# Side-chain changes in a minibinder against a Methylophaga DUF2380 domain-containing protein

Target sequence: MRIEKLSFVVCLCLLFGFNTAHAQKDEKSDVLLLGFELRGDDTVQSLQEHDAEVIETSNQYLQETLNNDTSFEVIDTPESQALLAEARQKFNLERCNGCEFDLAEKVDARYVVVPWVFRMSVLIQTLYIEVRDVKTQNTVLRVVRDYRGNTEKAWQRAIDSAVLEINESYQ

Starting minibinder, 85 residues: SRLLKIRLKDGKGGPLILDIEDQEPINLDIEDFLDKDGKLVMPSNEQYVKIQEIVKDVDVDDDEAVEKAIREIQEKMPNLEIEEV

Modelled complex:
Amino acid sequence: MRIEKLSFVVCLCLLFGFNTAHAQKDEKSDVLLLGFELRGDDTVQSLQEHDAEVIETSNQYLQETLNNDTSFEVIDTPESQALLAEARQKFNLERCNGCEFDLAEKVDARYVVVPWVFRMSVLIQTLYIEVRDVKTQNTVLRVVRDYRGNTEKAWQRAIDSAVLEINESYQ
Amino acid sequence: SRLLKIRLKDGKGGPLILDIEDQEPINLDIEDFLDKDGKLVMPSNEQYVKIQEIVKDVDVDDDEAVEKAIREIQEKMPNLEIEEV
Repeated sequence: MRIEKLSFVVCLCLLFGFNTAHAQKDEKSDVLLLGFELRGDDTVQSLQEHDAEVIETSNQYLQETLNNDTSFEVIDTPESQALLAEARQKFNLERCNGCEFDLAEKVDARYVVVPWVFRMSVLIQTLYIEVRDVKTQNTVLRVVRDYRGNTEKAWQRAIDSAVLEINESYQ
Repeated sequence: SRLLKIRLKDGKGGPLILDIEDQEPINLDIEDFLDKDGKLVMPSNEQYVKIQEIVKDVDVDDDEAVEKAIREIQEKMPNLEIEEV
């Protein structure tokens, strides 16, 4: 009687320990990535085309680095793309008072990732990335990176540095 | 790589160092570009855009092309002091 009970308990502990550890290491969290917004001194008309292009390439680069270098997986489907496009037409995403969470729920995201740049000048900029929990609507990580310049490489280096901190915070 | 040192002739700010090939500022510290009142003293956004337009297609291995680009910047923006590092 006592030997059978002890044998079952030992087997269950070993099975649970192995399965739990293995499962935790392979799971990725689905995130809705908002596009970069440029804030601050955006008054130079001759920059509008360049800024639009560098924002587009930086959105792609941030998605790639999050997918490759973190435990996050960016949701990128025709549905998620259509929802983001519609939201930009209907709302100011800066001032929509929680619409990012409504969008994230529609695509079953665990987090919403909110990037923006504050421009003091075209040579002096600050990258912000917030990770916001969809269930609690709390910001669970805020990354801030000062960087210099407005080339694709300048934005990419700031993104690389920010994503490194995201990965260190969310294993 | 080819580096330009760019400064406002009458400004307090430290030199802006740009890599011509990458079109990126190097070694910027915001304190180097603030005056005693905390105002930015650096080339304007419009000047920086024009500098980028002048240098974007320059062959960095062609010394005459680099010198011509520097002369064009100086001619168009006489308030800047420019030298190759």

The site on this DUF2380 domain-containing protein centred on target residues R119 to I124, a stretch of strand and loop bearing the hydrophobic M120, V122, L123 and I124. It was flanked by target V44, S46 and L47, and by a more polar region running from R148 to R157.

In the starting binder, L16, P25, L28, I30, M42 and Y48 lay against the hydrophobic stretch. The binder's first helix reached target V44 and L47, while binder D22 and E24 formed salt bridges with target K153 and R157. All structures and binding effects described here were computed, and however plausible, none was measured. Each variant was made from the running best, initially the starting design.

## L to I at position 28 and E to D at position 46

These two conservative changes left predicted binding about the same, and neither was kept. Binder L28, in a loop, had rested against target L123 and R148. I28 retained both, adding a contact with target I124 and a backbone hydrogen bond to R148. In the first helix, the shorter D46 nearly lost touch with target V44. Binder D22 and E24 also lost their links to target K153 and T151, respectively, so gains and losses may have cancelled.

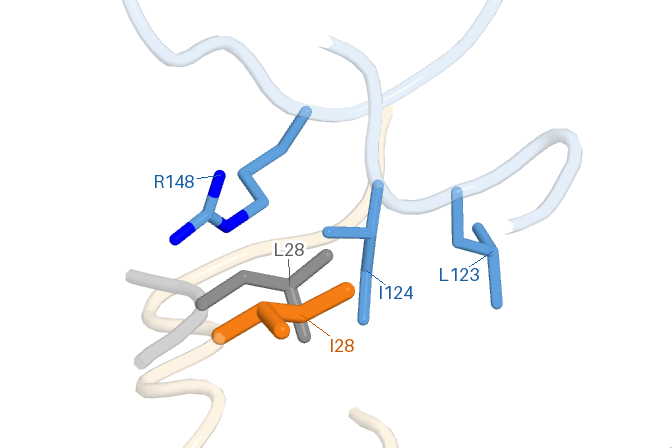
L to I at position 28 near target L123, I124 and R148, with the old side chain in gray, the new one in orange and target residues in blue. Only one of the repeated predictions is pictured each time, with dashes for its possible hydrogen bonds; a bond that most other predictions lack is treated as absent in the text.

## P to W at position 25 and E to F at position 46

Introducing these two aromatics was predicted to diminish binding sharply. Binder P25, in the third strand, had fitted against target L123, R148 and G149, and binder E46 against target V44. The variant could not be placed reliably on the target. Tryptophan may have been too large for the proline's niche, but either change could have been responsible.

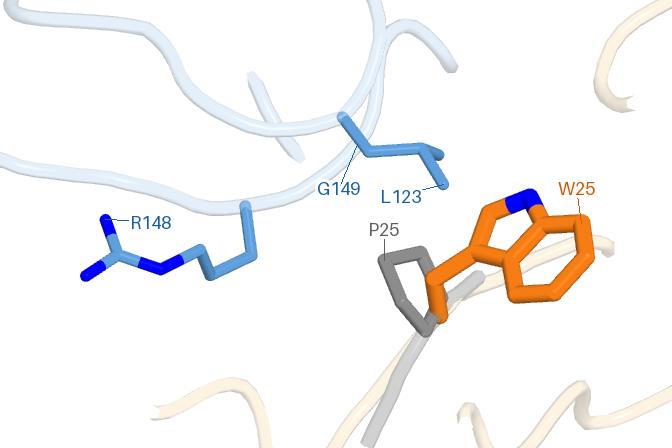
P to W at position 25, overlaid on the earlier pose beside target L123, R148 and G149.

## M to R at position 42

Arginine in place of this loop methionine came out far behind in the prediction. Binder M42 had leaned on target I124, and no dependable arrangement emerged for R42. A charged group was probably a poor substitute for a flexible, nonpolar side chain beside the hydrophobic stretch.

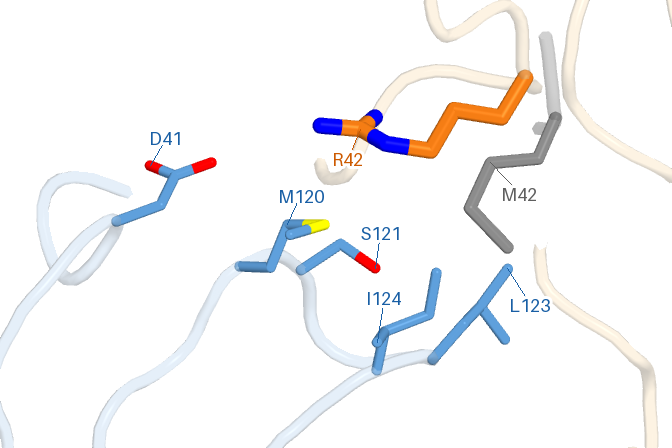
M to R at position 42, with target M120, S121, L123 and I124.

## N to L at position 45

This single change was predicted to destabilize the complex severely. From the first helix, binder N45 had hydrogen-bonded to target D41 and the backbone of V122, while touching V44 and V122. Leucine is similar in size, but its side chain cannot form hydrogen bonds. That loss was a likely cause, although the variant's own contacts remained uncertain.

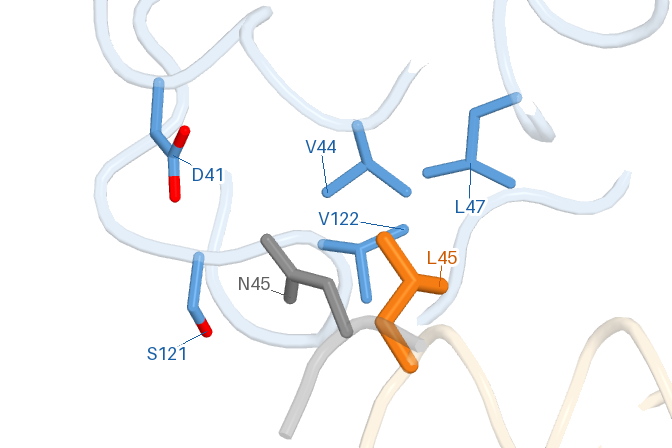
N to L at position 45 among target D41, V44, S121 and V122.

## S to E at position 1 and N to E at position 45

With glutamate at both positions, the modelled interface deteriorated greatly. Binder S1 had made no lasting target contact, so suspicion fell on position 45, where a longer side chain might have overshot the hydrogen bond to the backbone of target V122. There was no trustworthy binding geometry to confirm this, and the changes were not separated.

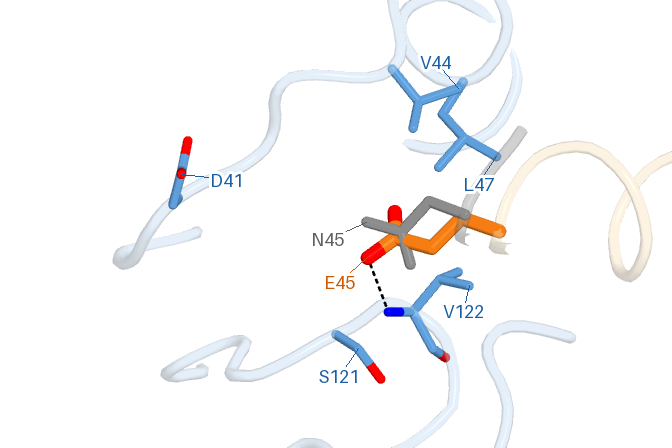
N to E at position 45, with target D41, V44, S121 and V122.

## L to F at position 28 and N to V at position 45

This pair fell far behind the starting design in the prediction, and its placement was unclear. Valine removed the binder amide that had bonded to target D41 and V122, while phenylalanine put a rigid ring where binder L28 had met target L123 and R148. Lost hydrogen bonds, crowding or both could have accounted for the result.

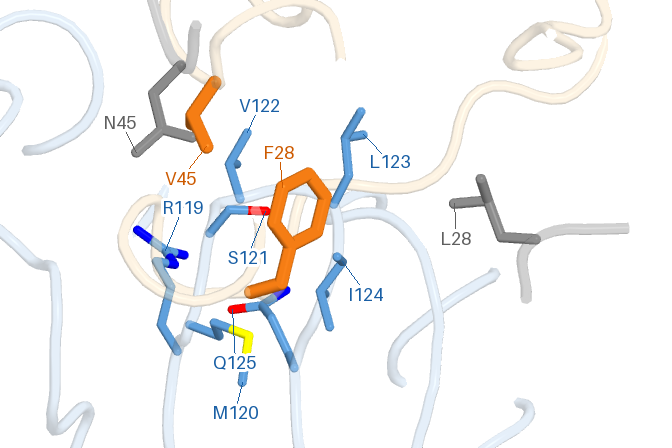
N to V at position 45 and L to F at position 28, superimposed on the earlier pose along target R119 to Q125.

## L to F at position 18

Phenylalanine at this position in the second strand was predicted to boost binding, and the variant became the running best. Neither L18 nor F18 in the binder touched the target consistently. Elsewhere, binder D22 lost its salt bridge to target K153, and binder E24 lost its packing against target T151 and its hydrogen bond to the A154 backbone. The contacts did not explain the gain; better packing within the binder was one possibility.

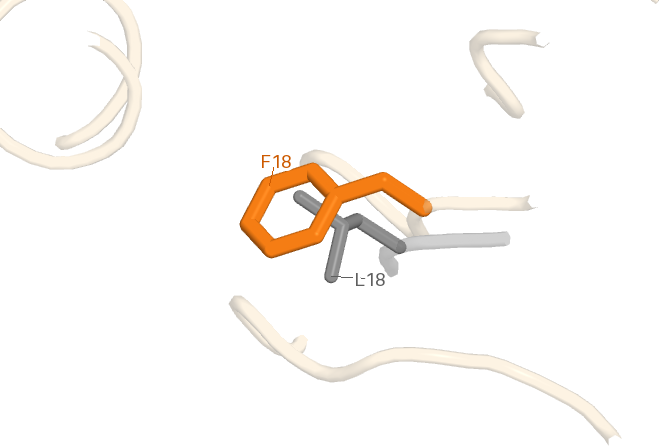
L to F at position 18, with no target residue near enough to be drawn.

## L to V at position 4 and N to E at position 45

Made on the design carrying F18, these changes were predicted to diminish binding greatly, leaving no well-defined complex. Binder L4, in the first strand, had no steady partner on the target, though shortening it could have disturbed the fold. Glutamate again replaced the amide that had bonded to target D41 and V122, adding to the suspicion that it fitted poorly.

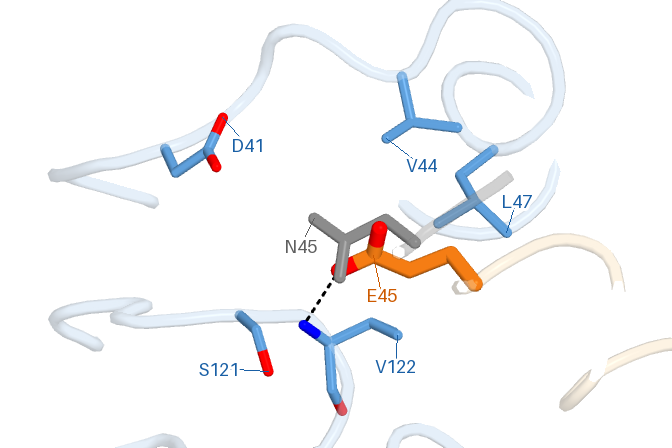
N to E at position 45 beside target D41, V44, L47 and V122.

## L to F at position 40

The modelled interface deteriorated badly with phenylalanine in this loop. Binder L40 had nestled against target M120 and I124, whereas F40 could not be located with confidence. Both side chains are hydrophobic, which suggested that size and shape mattered here.

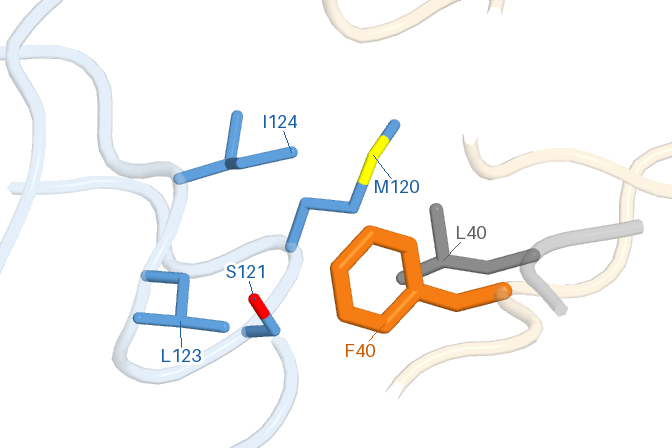
L to F at position 40, with target M120, S121, L123 and I124.

## L to R at position 40

Arginine at the same position came out behind the running best in the prediction, though by less than phenylalanine. Binder R40 only grazed target M120 and I124. Binder L28 also lost contact with target L123 and I124, and binder I30 with target M120. New contacts, including a restored salt bridge from binder D22 to target K153, apparently did not make up for the loosened hydrophobic packing.

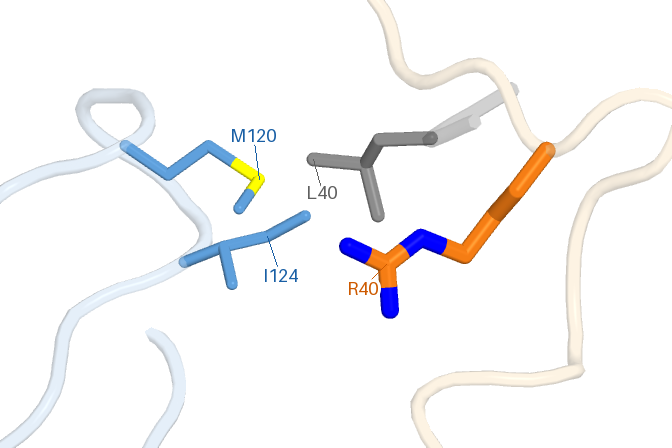
L to R at position 40 near target M120 and I124, with the old binder overlaid on the new pose.

## N to D at position 45 and V to S at position 49

Together, these changes in the first helix were predicted to stabilize the complex, and both joined F18 in the running best. Binder D45 kept the hydrogen bond to the backbone of target V122 and lay against L47, S121 and V122. The former bond to target D41 gave way to a close approach of like charges, normally a cost. Binder S49 touched target L47 as valine had, and binder P25 regained contact with target G149.

Aspartate is nearly the same shape as asparagine, which may have preserved the fit to the target backbone. Neither change could be credited alone.

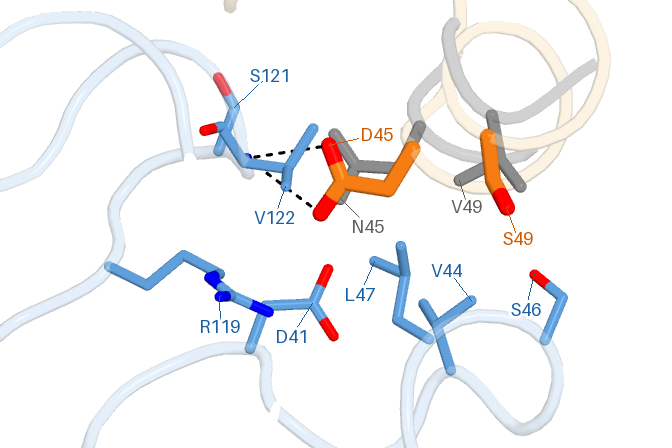
N to D at position 45 and V to S at position 49, with target D41, S46, L47, S121 and V122.

## M to F at position 42 and Y to L at position 48

This combination was predicted to diminish binding steeply and gave no reliable bound structure. Earlier, binder M42 had contacted target I124, and binder Y48, in the first helix, had covered target V122 and L123. The variant added a ring at one position and removed one at the other, so either crowding or lost coverage was conceivable.

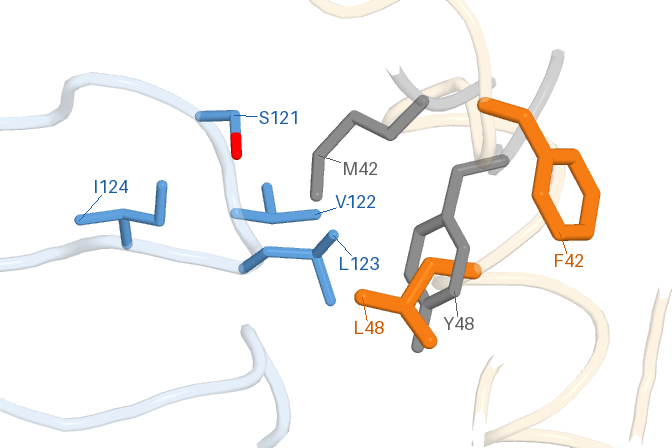
Y to L at position 48 and M to F at position 42 beside target S121 to I124.

## L to F at position 40 and M to F at position 42

The double phenylalanine variant trailed far behind in the prediction. Binder L40 had lain against target M120 and I124, and binder M42 against I124; where the rings would sit was unresolved. F40 had already been very unfavorable alone, so this result said little about F42.

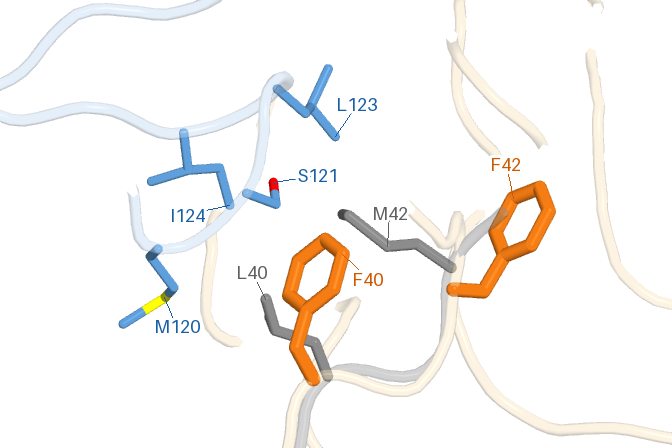
L to F at position 40 and M to F at position 42, with target M120, L123 and I124.

## D to T at position 22 and E to R at position 24

Replacing these two acids was predicted to destabilize the complex greatly. Binder D22 had only brushed target T151, but binder E24, in the third strand, had hydrogen-bonded to it and formed a salt bridge with target R157. Reversing that charge could have turned attraction into repulsion, although no dependable structure showed this and the change at position 22 may have contributed.

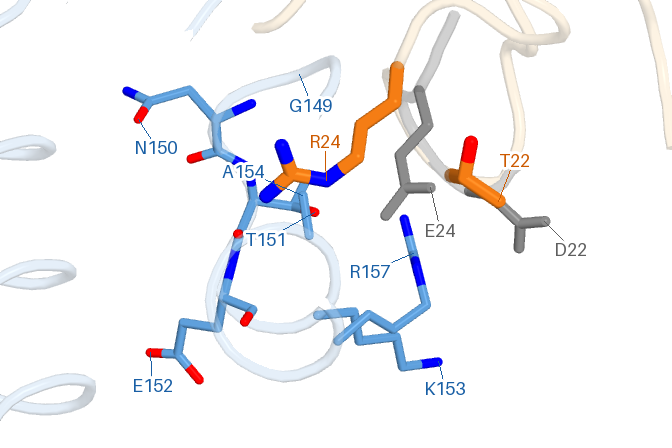
E to R at position 24 and D to T at position 22, laid over the earlier pose near target T151, K153 and R157.

## Y to L at position 48 and D to N at position 57

The modelled interface improved with this pair, and both changes entered the running best. Binder L48 covered target V122 and L123 as tyrosine had, while binder position 57, in a loop, made no persistent contact before or after. Binder D45 gained a hydrogen bond to target S121 and was no longer close to target D41, though binder P25 lost touch with target G149.

The smaller leucine may have let the helix settle more favorably, but a contribution from N57 could not be excluded. The result also pointed to F42 as the likelier problem in its earlier pairing with L48.

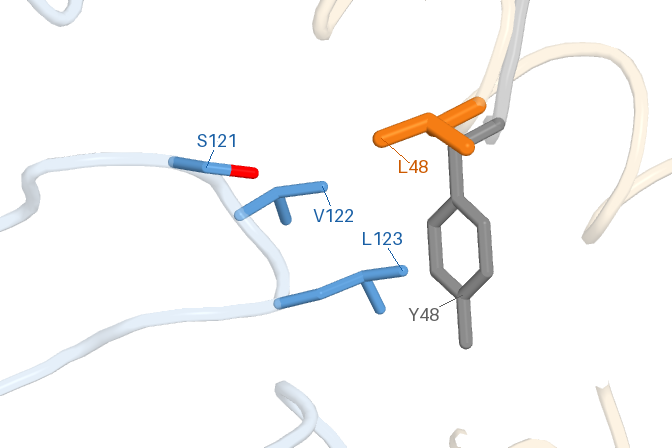
Y to L at position 48, with target S121, V122 and L123.

## L to V at position 48

Valine came out about level with leucine in the prediction, so the running best kept L48. Binder V48 still reached target V122 and L123, although binder D45 lost its hydrogen bond to target S121. Either aliphatic side chain seemed adequate, and that bond appeared dispensable.

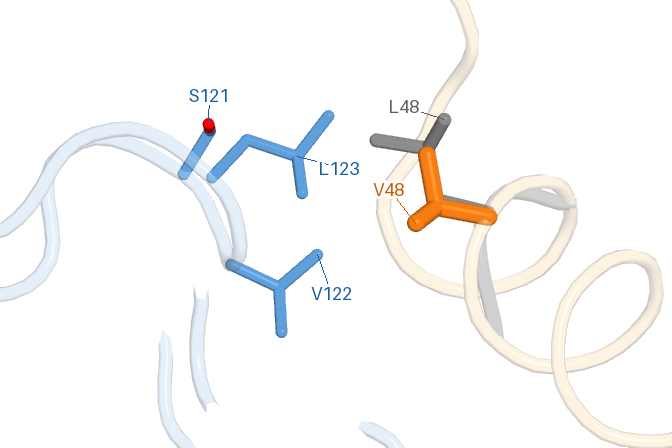
L to V at position 48 next to target S121, V122 and L123.

## L to K at position 40 and Q to K at position 52

Two lysines here were predicted to diminish binding severely, with no clear binding mode remaining. Binder L40 had rested on target I124, while binder Q52, in the first helix, had scarcely reached target L123. Losing leucine's nonpolar fit would agree with the other results at position 40, but the effect of K52 was not isolated.

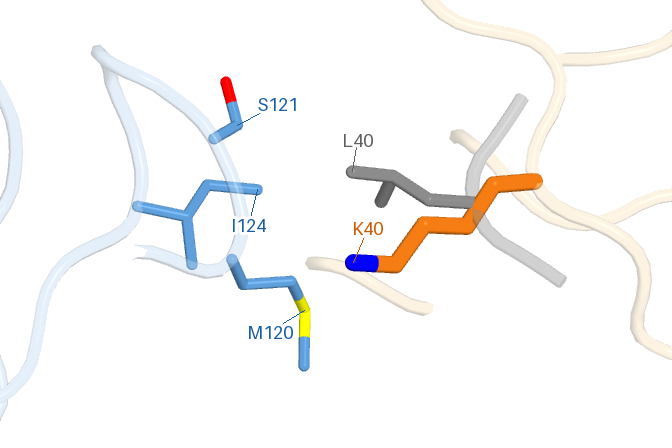
L to K at position 40, overlaid on the earlier pose with target M120, S121 and I124.

## M to F at position 42 and D to E at position 45

The modelled interface deteriorated sharply with these changes, and the binder's placement became uncertain. Binder M42 had by then only skimmed target S121, L123 and I124, whereas binder D45 had hydrogen-bonded to target S121 and the V122 backbone. Glutamate kept the charge but added length, possibly spoiling that geometry. F42 and E45 had each appeared only in strongly disfavored pairs, so the blame could not be divided.

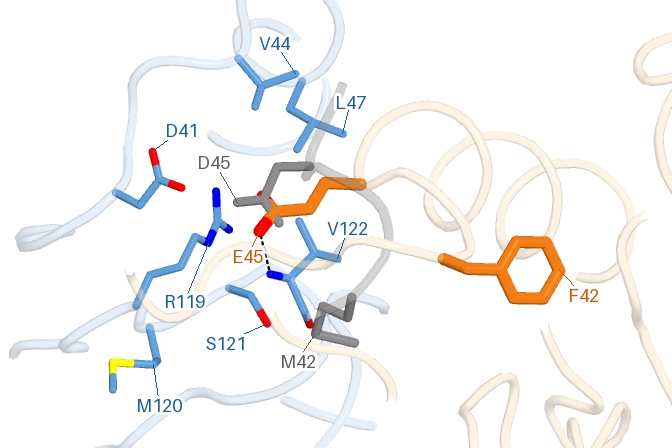
D to E at position 45 and M to F at position 42, with target D41, V44, M120, S121 and V122.

## The resulting design and what the predictions favor

The best design overall: SRLLKIRLKDGKGGPLIFDIEDQEPINLDIEDFLDKDGKLVMPSDEQLSKIQEIVKNVDVDDDEAVEKAIREIQEKMPNLEIEEV

It carried L to F at position 18, N to D at position 45, Y to L at position 48, V to S at position 49 and D to N at position 57. It came out far ahead of the start in the prediction, with a confidently modelled interface in which binder S49 also hydrogen-bonded to target S46.

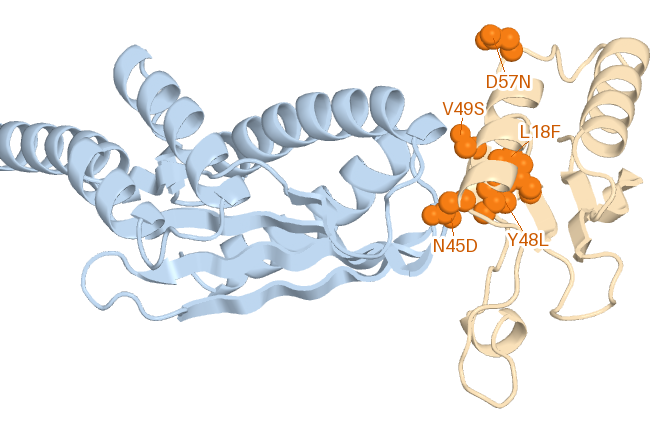
The whole final complex, with the target in pale blue, the binder in pale orange and the side chains that differ from the start as orange spheres.

Against this target, the predictions favored moderately sized nonpolar side chains over target M120, V122, L123 and I124, supplied by binder L16, P25, L28, I30, L40 and L48. Valine served about as well at position 48. At binder position 45 they favored a short polar residue, aspartate or asparagine, able to bond to the backbone of target V122. At the edges, the best design had an acid at position 24 facing target T151 and R157, and a small hydroxyl side chain at position 49. Binder F18 helped without steadily touching the target.

The changes to avoid, on these predictions, were phenylalanine or arginine at binder position 40, arginine at 42 and leucine at 45. Evidence from paired changes alone also argued against arginine at 24, tryptophan at 25, phenylalanine at 28, 42 or 46, lysine at 40, and glutamate or valine at 45.